# Substitutions in a nanobody against a BrnT family toxin

Target, a bacterial BrnT family toxin: MAITYDFAKSVKNVDQRGLSFGLVHRFDWDSALILVDNRREYNEARYQALGTIENRLHMLVFTMRGDDIRVISLRKANGREKARYEEARPRID

Starting nanobody: EVQLVESGGGVVQPGGSLRLSCAASGFTSPTLVSYWYRQAAGIERELIARIQLDGSTAYVDSVKGRFTISRDNSENTMYLQMNSLRAEDTGLYYCAKKLISSGLREALRIWGQGTLVTVSS

A model of the two together, with the target as the first chain:
Amino acid sequence: MAITYDFAKSVKNVDQRGLSFGLVHRFDWDSALILVDNRREYNEARYQALGTIENRLHMLVFTMRGDDIRVISLRKANGREKARYEEARPRID
Amino acid sequence: EVQLVESGGGVVQPGGSLRLSCAASGFTSPTLVSYWYRQAAGIERELIARIQLDGSTAYVDSVKGRFTISRDNSENTMYLQMNSLRAEDTGLYYCAKKLISSGLREALRIWGQGTLVTVSS
Repeated sequence: MAITYDFAKSVKNVDQRGLSFGLVHRFDWDSALILVDNRREYNEARYQALGTIENRLHMLVFTMRGDDIRVISLRKANGREKARYEEARPRID
Repeated sequence: EVQLVESGGGVVQPGGSLRLSCAASGFTSPTLVSYWYRQAAGIERELIARIQLDGSTAYVDSVKGRFTISRDNSENTMYLQMNSLRAEDTGLYYCAKKLISSGLREALRIWGQGTLVTVSS
């Protein structure tokens, strides 16, 4: 499984948000809350993941291309997303 | 239907080794995190090892240096190599996986039925 993305979009995200899509290689999937985006187009599903990169919560939007993760967007989580993350975190089971 | 099946458990003497396997069947969703848990009699199930998408691993202190989690992406199979086994390692060992395609928050993990490891002289 590889992390893939459009390099030009990653550069724009650095310019706008200070976040390279390459940071997704450090995403903590274990603690992440992952949701299927029900607004998906009929030929490709999108997923939303709230998870940490270097101890800071981020919102990652991605799709699957074969076995590869394709990054669509990456930003820091807002206050409502932080609250949702803490409320929804599983404990064991 | 997605299922996880553990195998490789058995009876072994203290100091011995076992290799557990966890085979997944019935699904095509990528695995984000793979886990091993164990449960001794009368105790709650405990996480002992995990391996994430980037290959990073974590272990509970009681197994560090003795147990190694690994995976074979081509077979959708993961393993737990257990060395220097002790009597306190006796228990039922479960694998678990966090999958990418779960549609709801509570459907993020699937579990196997467990394989028994007995460390006894």

The site spanned a helical patch bearing target Trp29 and Asp30, neighboring strands bearing Ile34, Met64 and Ile69, and the N-terminal Met1. All three of the nanobody's binding loops (CDR1, CDR2 and CDR3) reached it. Residues are numbered sequentially along each chain, not by an antibody scheme. The structures were computed rather than measured, so every effect on binding should be read as a prediction.

Each candidate was compared with the parent sequence, meaning the best design up to that point.

## CDR2 and CDR3 around target Trp29 and Asp30

Changing binder leucine 53 to serine lowered predicted affinity. In CDR2, Leu53 had rested against target Met1 and Trp29. A small, polar serine probably could not cover these hydrophobic side chains, although the candidate gave no reliable pose to check.

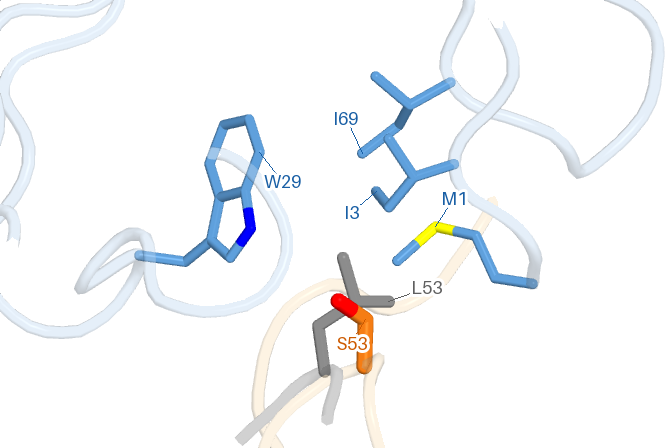
Binder leucine 53 to serine, with the old side chain gray, the new one orange, and target Met1, Ile3, Trp29 and Ile69 blue. Here and below, any dashes link polar atoms that lie close in one sampled model; the text follows the consensus of the predictions, so the two can differ.

A candidate combining arginine 50 to tyrosine with lysine 98 to tyrosine was predicted to bind far more weakly. Arg50 in CDR2 had formed a salt bridge with target Asp30, while Lys98 in CDR3 had hydrogen-bonded to the backbone of target Trp29, Asp30 and Ala32. Two positive charges left this oxygen-rich patch at once, so their effects could not be separated.

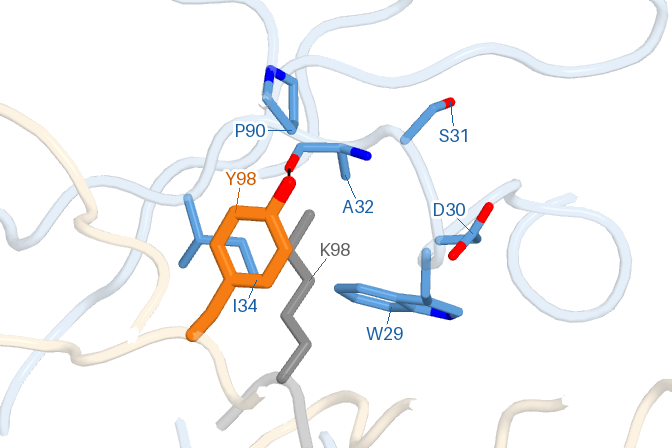
Binder lysine 98 to tyrosine, near target Trp29, Asp30 and Ala32.

With lysine 98 to tryptophan alone, computed binding went down sharply. Lysine's flexible chain ends in an ammonium group that can donate hydrogen bonds to several backbone carbonyls. A rigid indole with one donor presumably could not take its place.

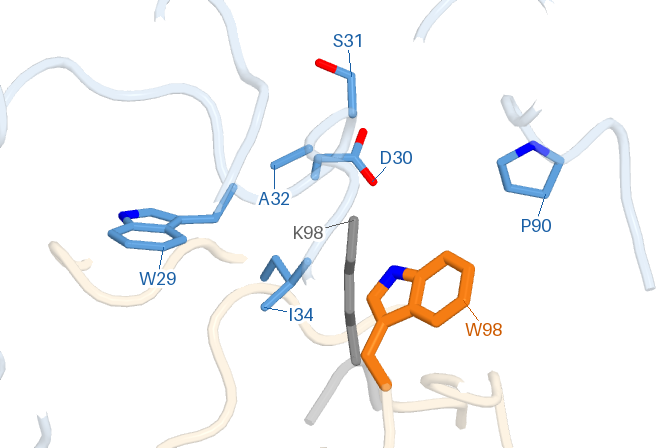
Binder lysine 98 to tryptophan, laid onto the parent pose beside target Trp29, Asp30 and Ala32.

Pairing glutamine 52 to asparagine with arginine 109 to lysine was expected to hurt binding. Gln52 in CDR2 had hydrogen-bonded to the backbone of target Trp29 and Asp30, and Arg109 in CDR3 had made a salt bridge to that aspartate. Both substitutions kept similar chemistry on shorter side chains, suggesting that reach mattered at one position or both.

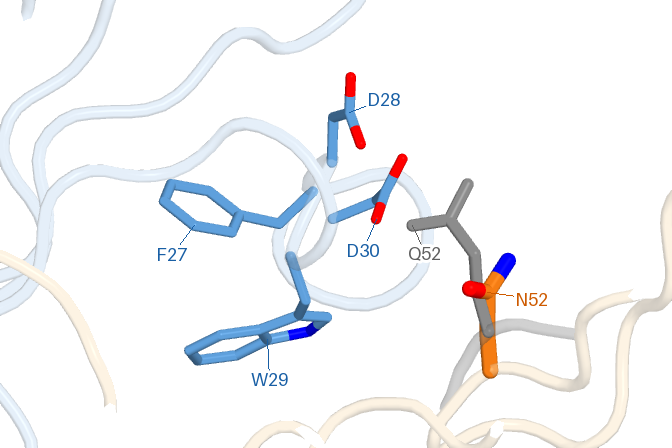
Binder glutamine 52 to asparagine, with target Phe27, Asp28, Trp29 and Asp30.

When lysine 98 to leucine accompanied arginine 109 to tyrosine, predicted affinity fell steeply. Leucine's side chain cannot hydrogen-bond to the target backbone, and tyrosine cannot form the salt bridge to target Asp30. Either loss may have contributed.

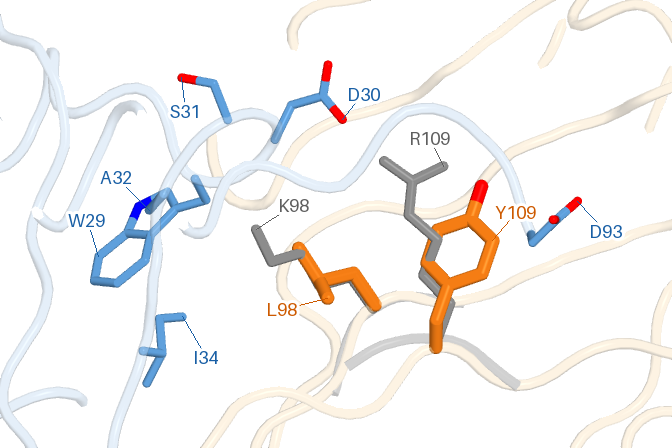
Binder lysine 98 to leucine and arginine 109 to tyrosine, overlaid on the parent pose near target Trp29, Asp30, Ala32 and Asp93.

Substituting leucine 53 to methionine left computed binding about the same, and the parent sequence stayed. Binder Met53 still touched target Trp29 but exchanged target Met1 for Ile69, while binder Arg105 gained a backbone hydrogen bond to target Val36. Taken with serine, this suggested that position 53 suited a sizeable hydrophobic side chain, with some freedom of shape.

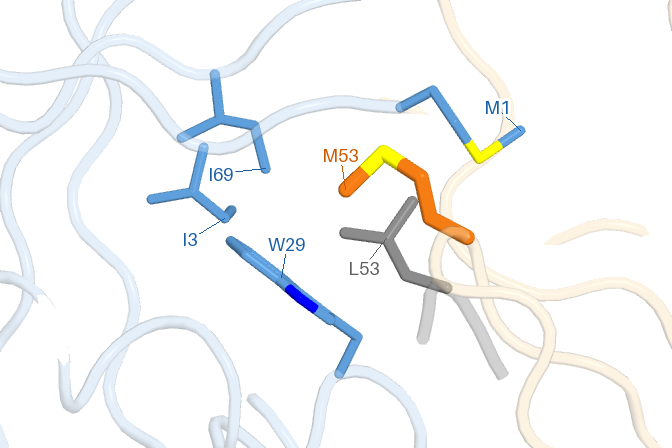
Binder leucine 53 to methionine, among target Met1, Ile3, Trp29 and Ile69.

The candidate carrying lysine 98 to isoleucine was predicted to bind much more weakly. Isoleucine is far smaller than tryptophan, so bulk alone was an unlikely explanation. Both lacked the charged donor that had engaged the target backbone.

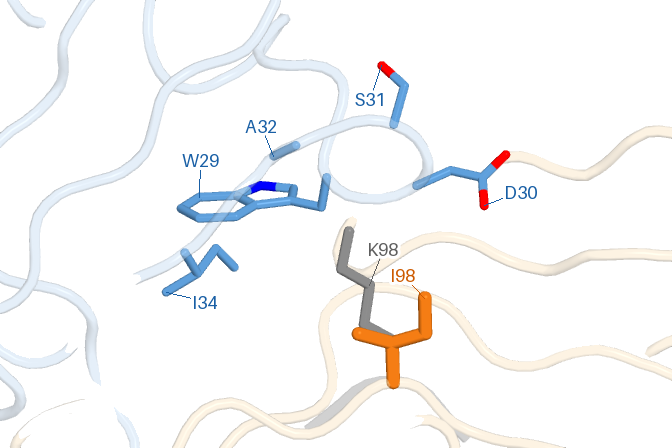
Binder lysine 98 to isoleucine, placed on the parent pose by target Trp29, Asp30 and Ala32.

## CDR3 and CDR2, from the target's tail to its helical patch

Together, arginine 105 to glutamine and leucine 108 to aspartate left predicted affinity essentially unchanged, and neither was kept. These CDR3 positions had lacked steady contacts. Now both grazed target Arg91, and binder Asp108 also brushed target Ile92. The pose shifted, trading contacts with target Met1 and Trp29 for others with Ile34, Tyr47 and Ile69, so gains and losses may have balanced.

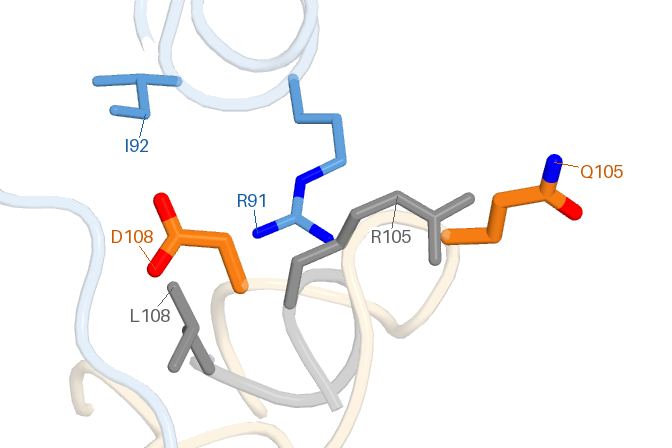
Binder arginine 105 to glutamine and leucine 108 to aspartate near target Arg91 and Ile92, with the parent laid onto the new pose.

Combining leucine 53 to serine with lysine 98 to leucine sent computed binding far down. This probably sacrificed both the hydrophobic cover over target Met1 and Trp29 and the nearby backbone hydrogen bonds, though no dependable pose emerged.

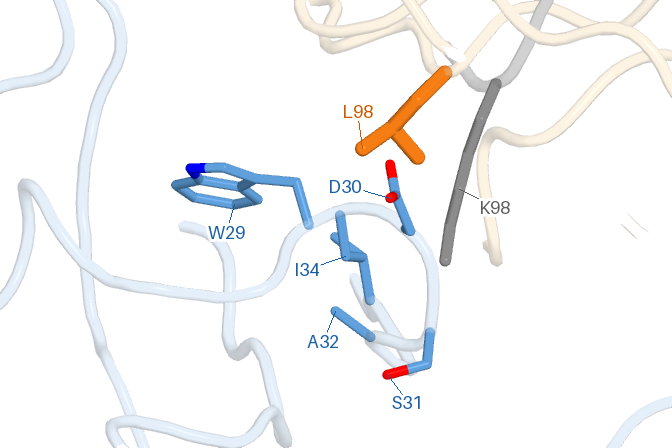
Binder lysine 98 to leucine, beside target Trp29, Asp30, Ala32 and Ile34.

## CDR1 and CDR3 around target Met64 and Ile34

With proline 30 to threonine and isoleucine 100 to tyrosine, the nanobody was predicted to bind more weakly. Pro30 in CDR1 had lain against target Met1 and Met64, and Ile100 in CDR3 against target Phe62 and Met64. Both substitutions brought hydroxyl groups to a hydrophobic surface, but this candidate alone could not show which was responsible.

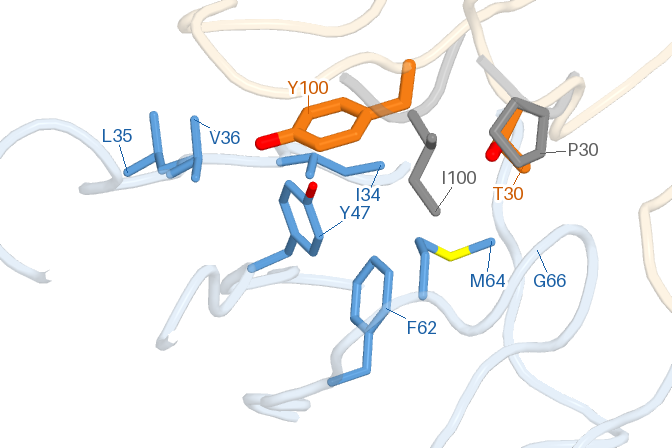
Binder proline 30 to threonine and isoleucine 100 to tyrosine, with target Ile34, Tyr47, Phe62 and Met64.

Lysine 98 to phenylalanine, joined by leucine 108 to alanine, was expected to hurt binding greatly. Binder Leu108 had no stable contact to lose, whereas phenylalanine could not reproduce the lysine's hydrogen bonds to the target backbone. That fitted the other replacements at position 98, without excluding an effect of the alanine.

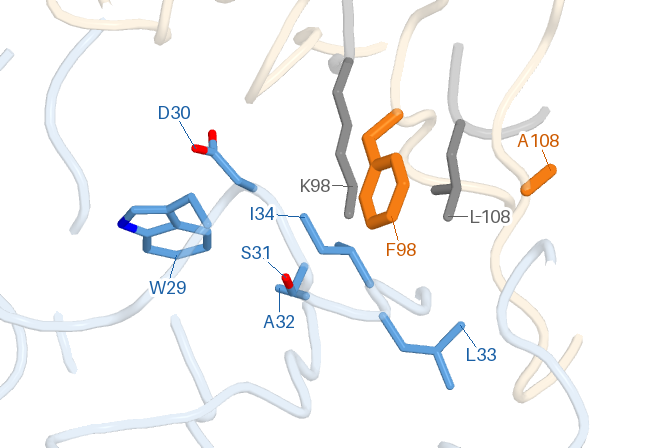
Binder lysine 98 to phenylalanine and leucine 108 to alanine, with target Trp29 through Ile34.

On its own, isoleucine 100 to tyrosine caused a large fall in predicted affinity. The long aromatic side chain may not have fitted where isoleucine had met target Phe62 and Met64. The loss had been milder with binder Thr30 present, hinting that threonine partly compensated.

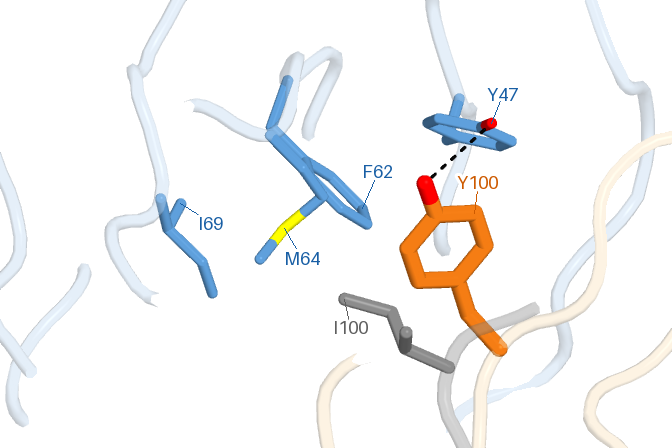
Binder isoleucine 100 to tyrosine, among target Tyr47, Phe62, Met64 and Ile69.

A candidate with proline 30 to threonine and leucine 99 to isoleucine was predicted to bind far more tightly, and it became the parent sequence. Binder Thr30 kept the contacts with target Met1 and Met64, added Ile69, and hydrogen-bonded to the backbone of target Asp67. Threonine's methyl and hydroxyl groups plausibly suited this boundary between hydrophobic side chains and exposed backbone.

In CDR3, neither residue at position 99 touched the target consistently. Binder Arg105 gained a backbone hydrogen bond with target Val36, and binder Ile100 lost contact with target Phe62. The contacts pointed toward Thr30, but Ile99 could have contributed by reshaping its loop.

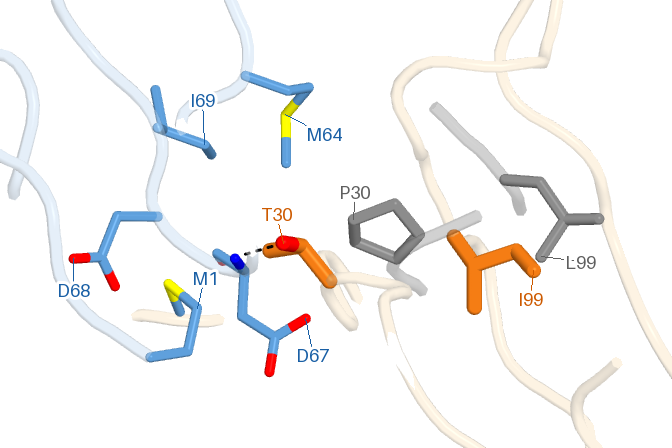
Binder proline 30 to threonine and leucine 99 to isoleucine, with target Met1, Met64, Asp67 and Ile69.

Changing alanine 107 to proline raised predicted affinity further, and this substitution was also carried forward. Both versions of the CDR3 residue sat against target Ile34, so the contacts did not explain the gain. Proline restricts backbone motion and may have steadied the loop in its bound shape.

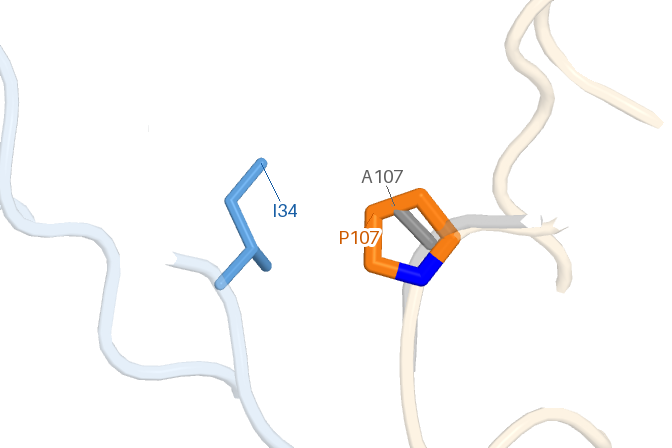
Binder alanine 107 to proline, next to target Ile34.

## CDR2 and CDR3 at target Asp28 and Tyr47

Introducing glutamine 52 to asparagine and isoleucine 100 to tyrosine into this parent sequence drove computed binding down steeply. Binder Gln52 had hydrogen-bonded to target Asp28 and the backbone of Trp29 and Asp30, while binder Ile100 had nestled against target Tyr47 and Met64. A shorter amide and a bulkier ring may each have disturbed the fit.

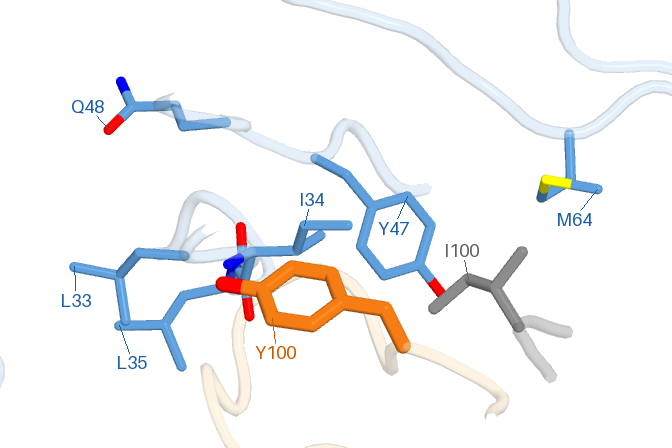
Binder isoleucine 100 to tyrosine, superimposed on the parent pose near target Ile34, Tyr47 and Met64.

Glutamine 52 to arginine greatly reduced predicted affinity. A positive charge might seem attractive beside target Asp28 and Asp30, but arginine is longer than glutamine and its side chain cannot accept hydrogen bonds. With no trustworthy pose to inspect, disruption of glutamine's hydrogen bonds remained an inference.

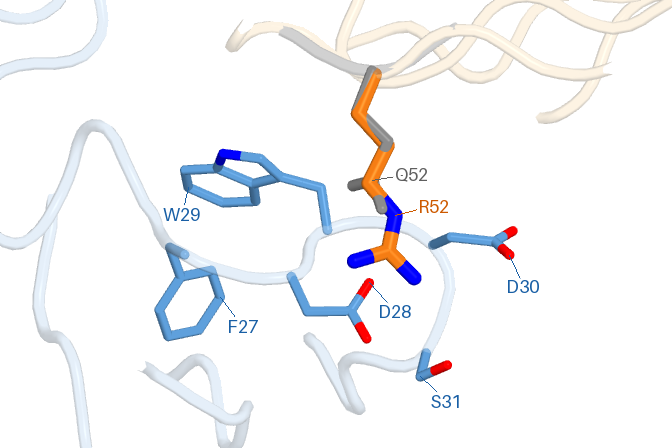
Binder glutamine 52 to arginine, laid onto the parent pose beside target Asp28, Trp29 and Asp30.

## The interface as a whole

The best design carried proline 30 to threonine, leucine 99 to isoleucine and alanine 107 to proline, and was predicted to bind far more tightly than the starting nanobody.

Its sequence: EVQLVESGGGVVQPGGSLRLSCAASGFTSTTLVSYWYRQAAGIERELIARIQLDGSTAYVDSVKGRFTISRDNSENTMYLQMNSLRAEDTGLYYCAKKIISSGLREPLRIWGQGTLVTVSS

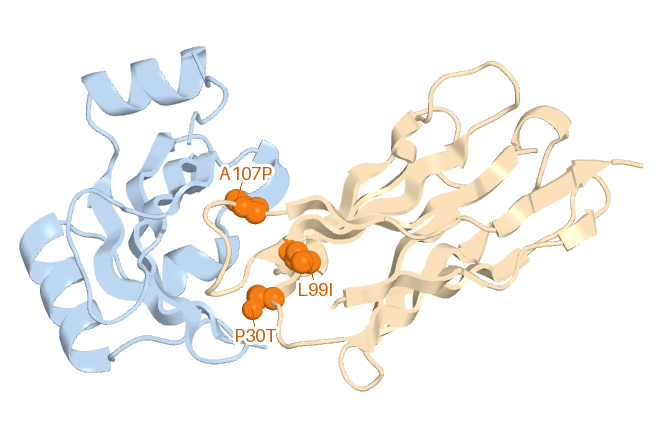
The final complex, with the target pale blue, the binder pale orange, and side chains differing from the start as orange spheres.

Around target Trp29 and Asp30, the predictions favored precisely placed polar groups: binder Lys98 and Gln52 engaging the backbone, alongside binder Arg50 and Tyr35 meeting the aspartate. Binder Leu32, Val33 and a leucine or methionine at 53 supplied hydrophobic cover for the tryptophan. Of these positions, only 52, 53 and 98 were varied singly.

Along the target's strands, the predictions favored binder Thr30, accompanied by Ile99, with a compact hydrophobic Ile100 against target Met64 and binder Pro107 against target Ile34. The CDR3 backbone added hydrogen bonds to target Tyr47 and Val36. The models argued against aliphatic or aromatic replacements at binder position 98, serine at 53, tyrosine at 100, and arginine or possibly asparagine at 52.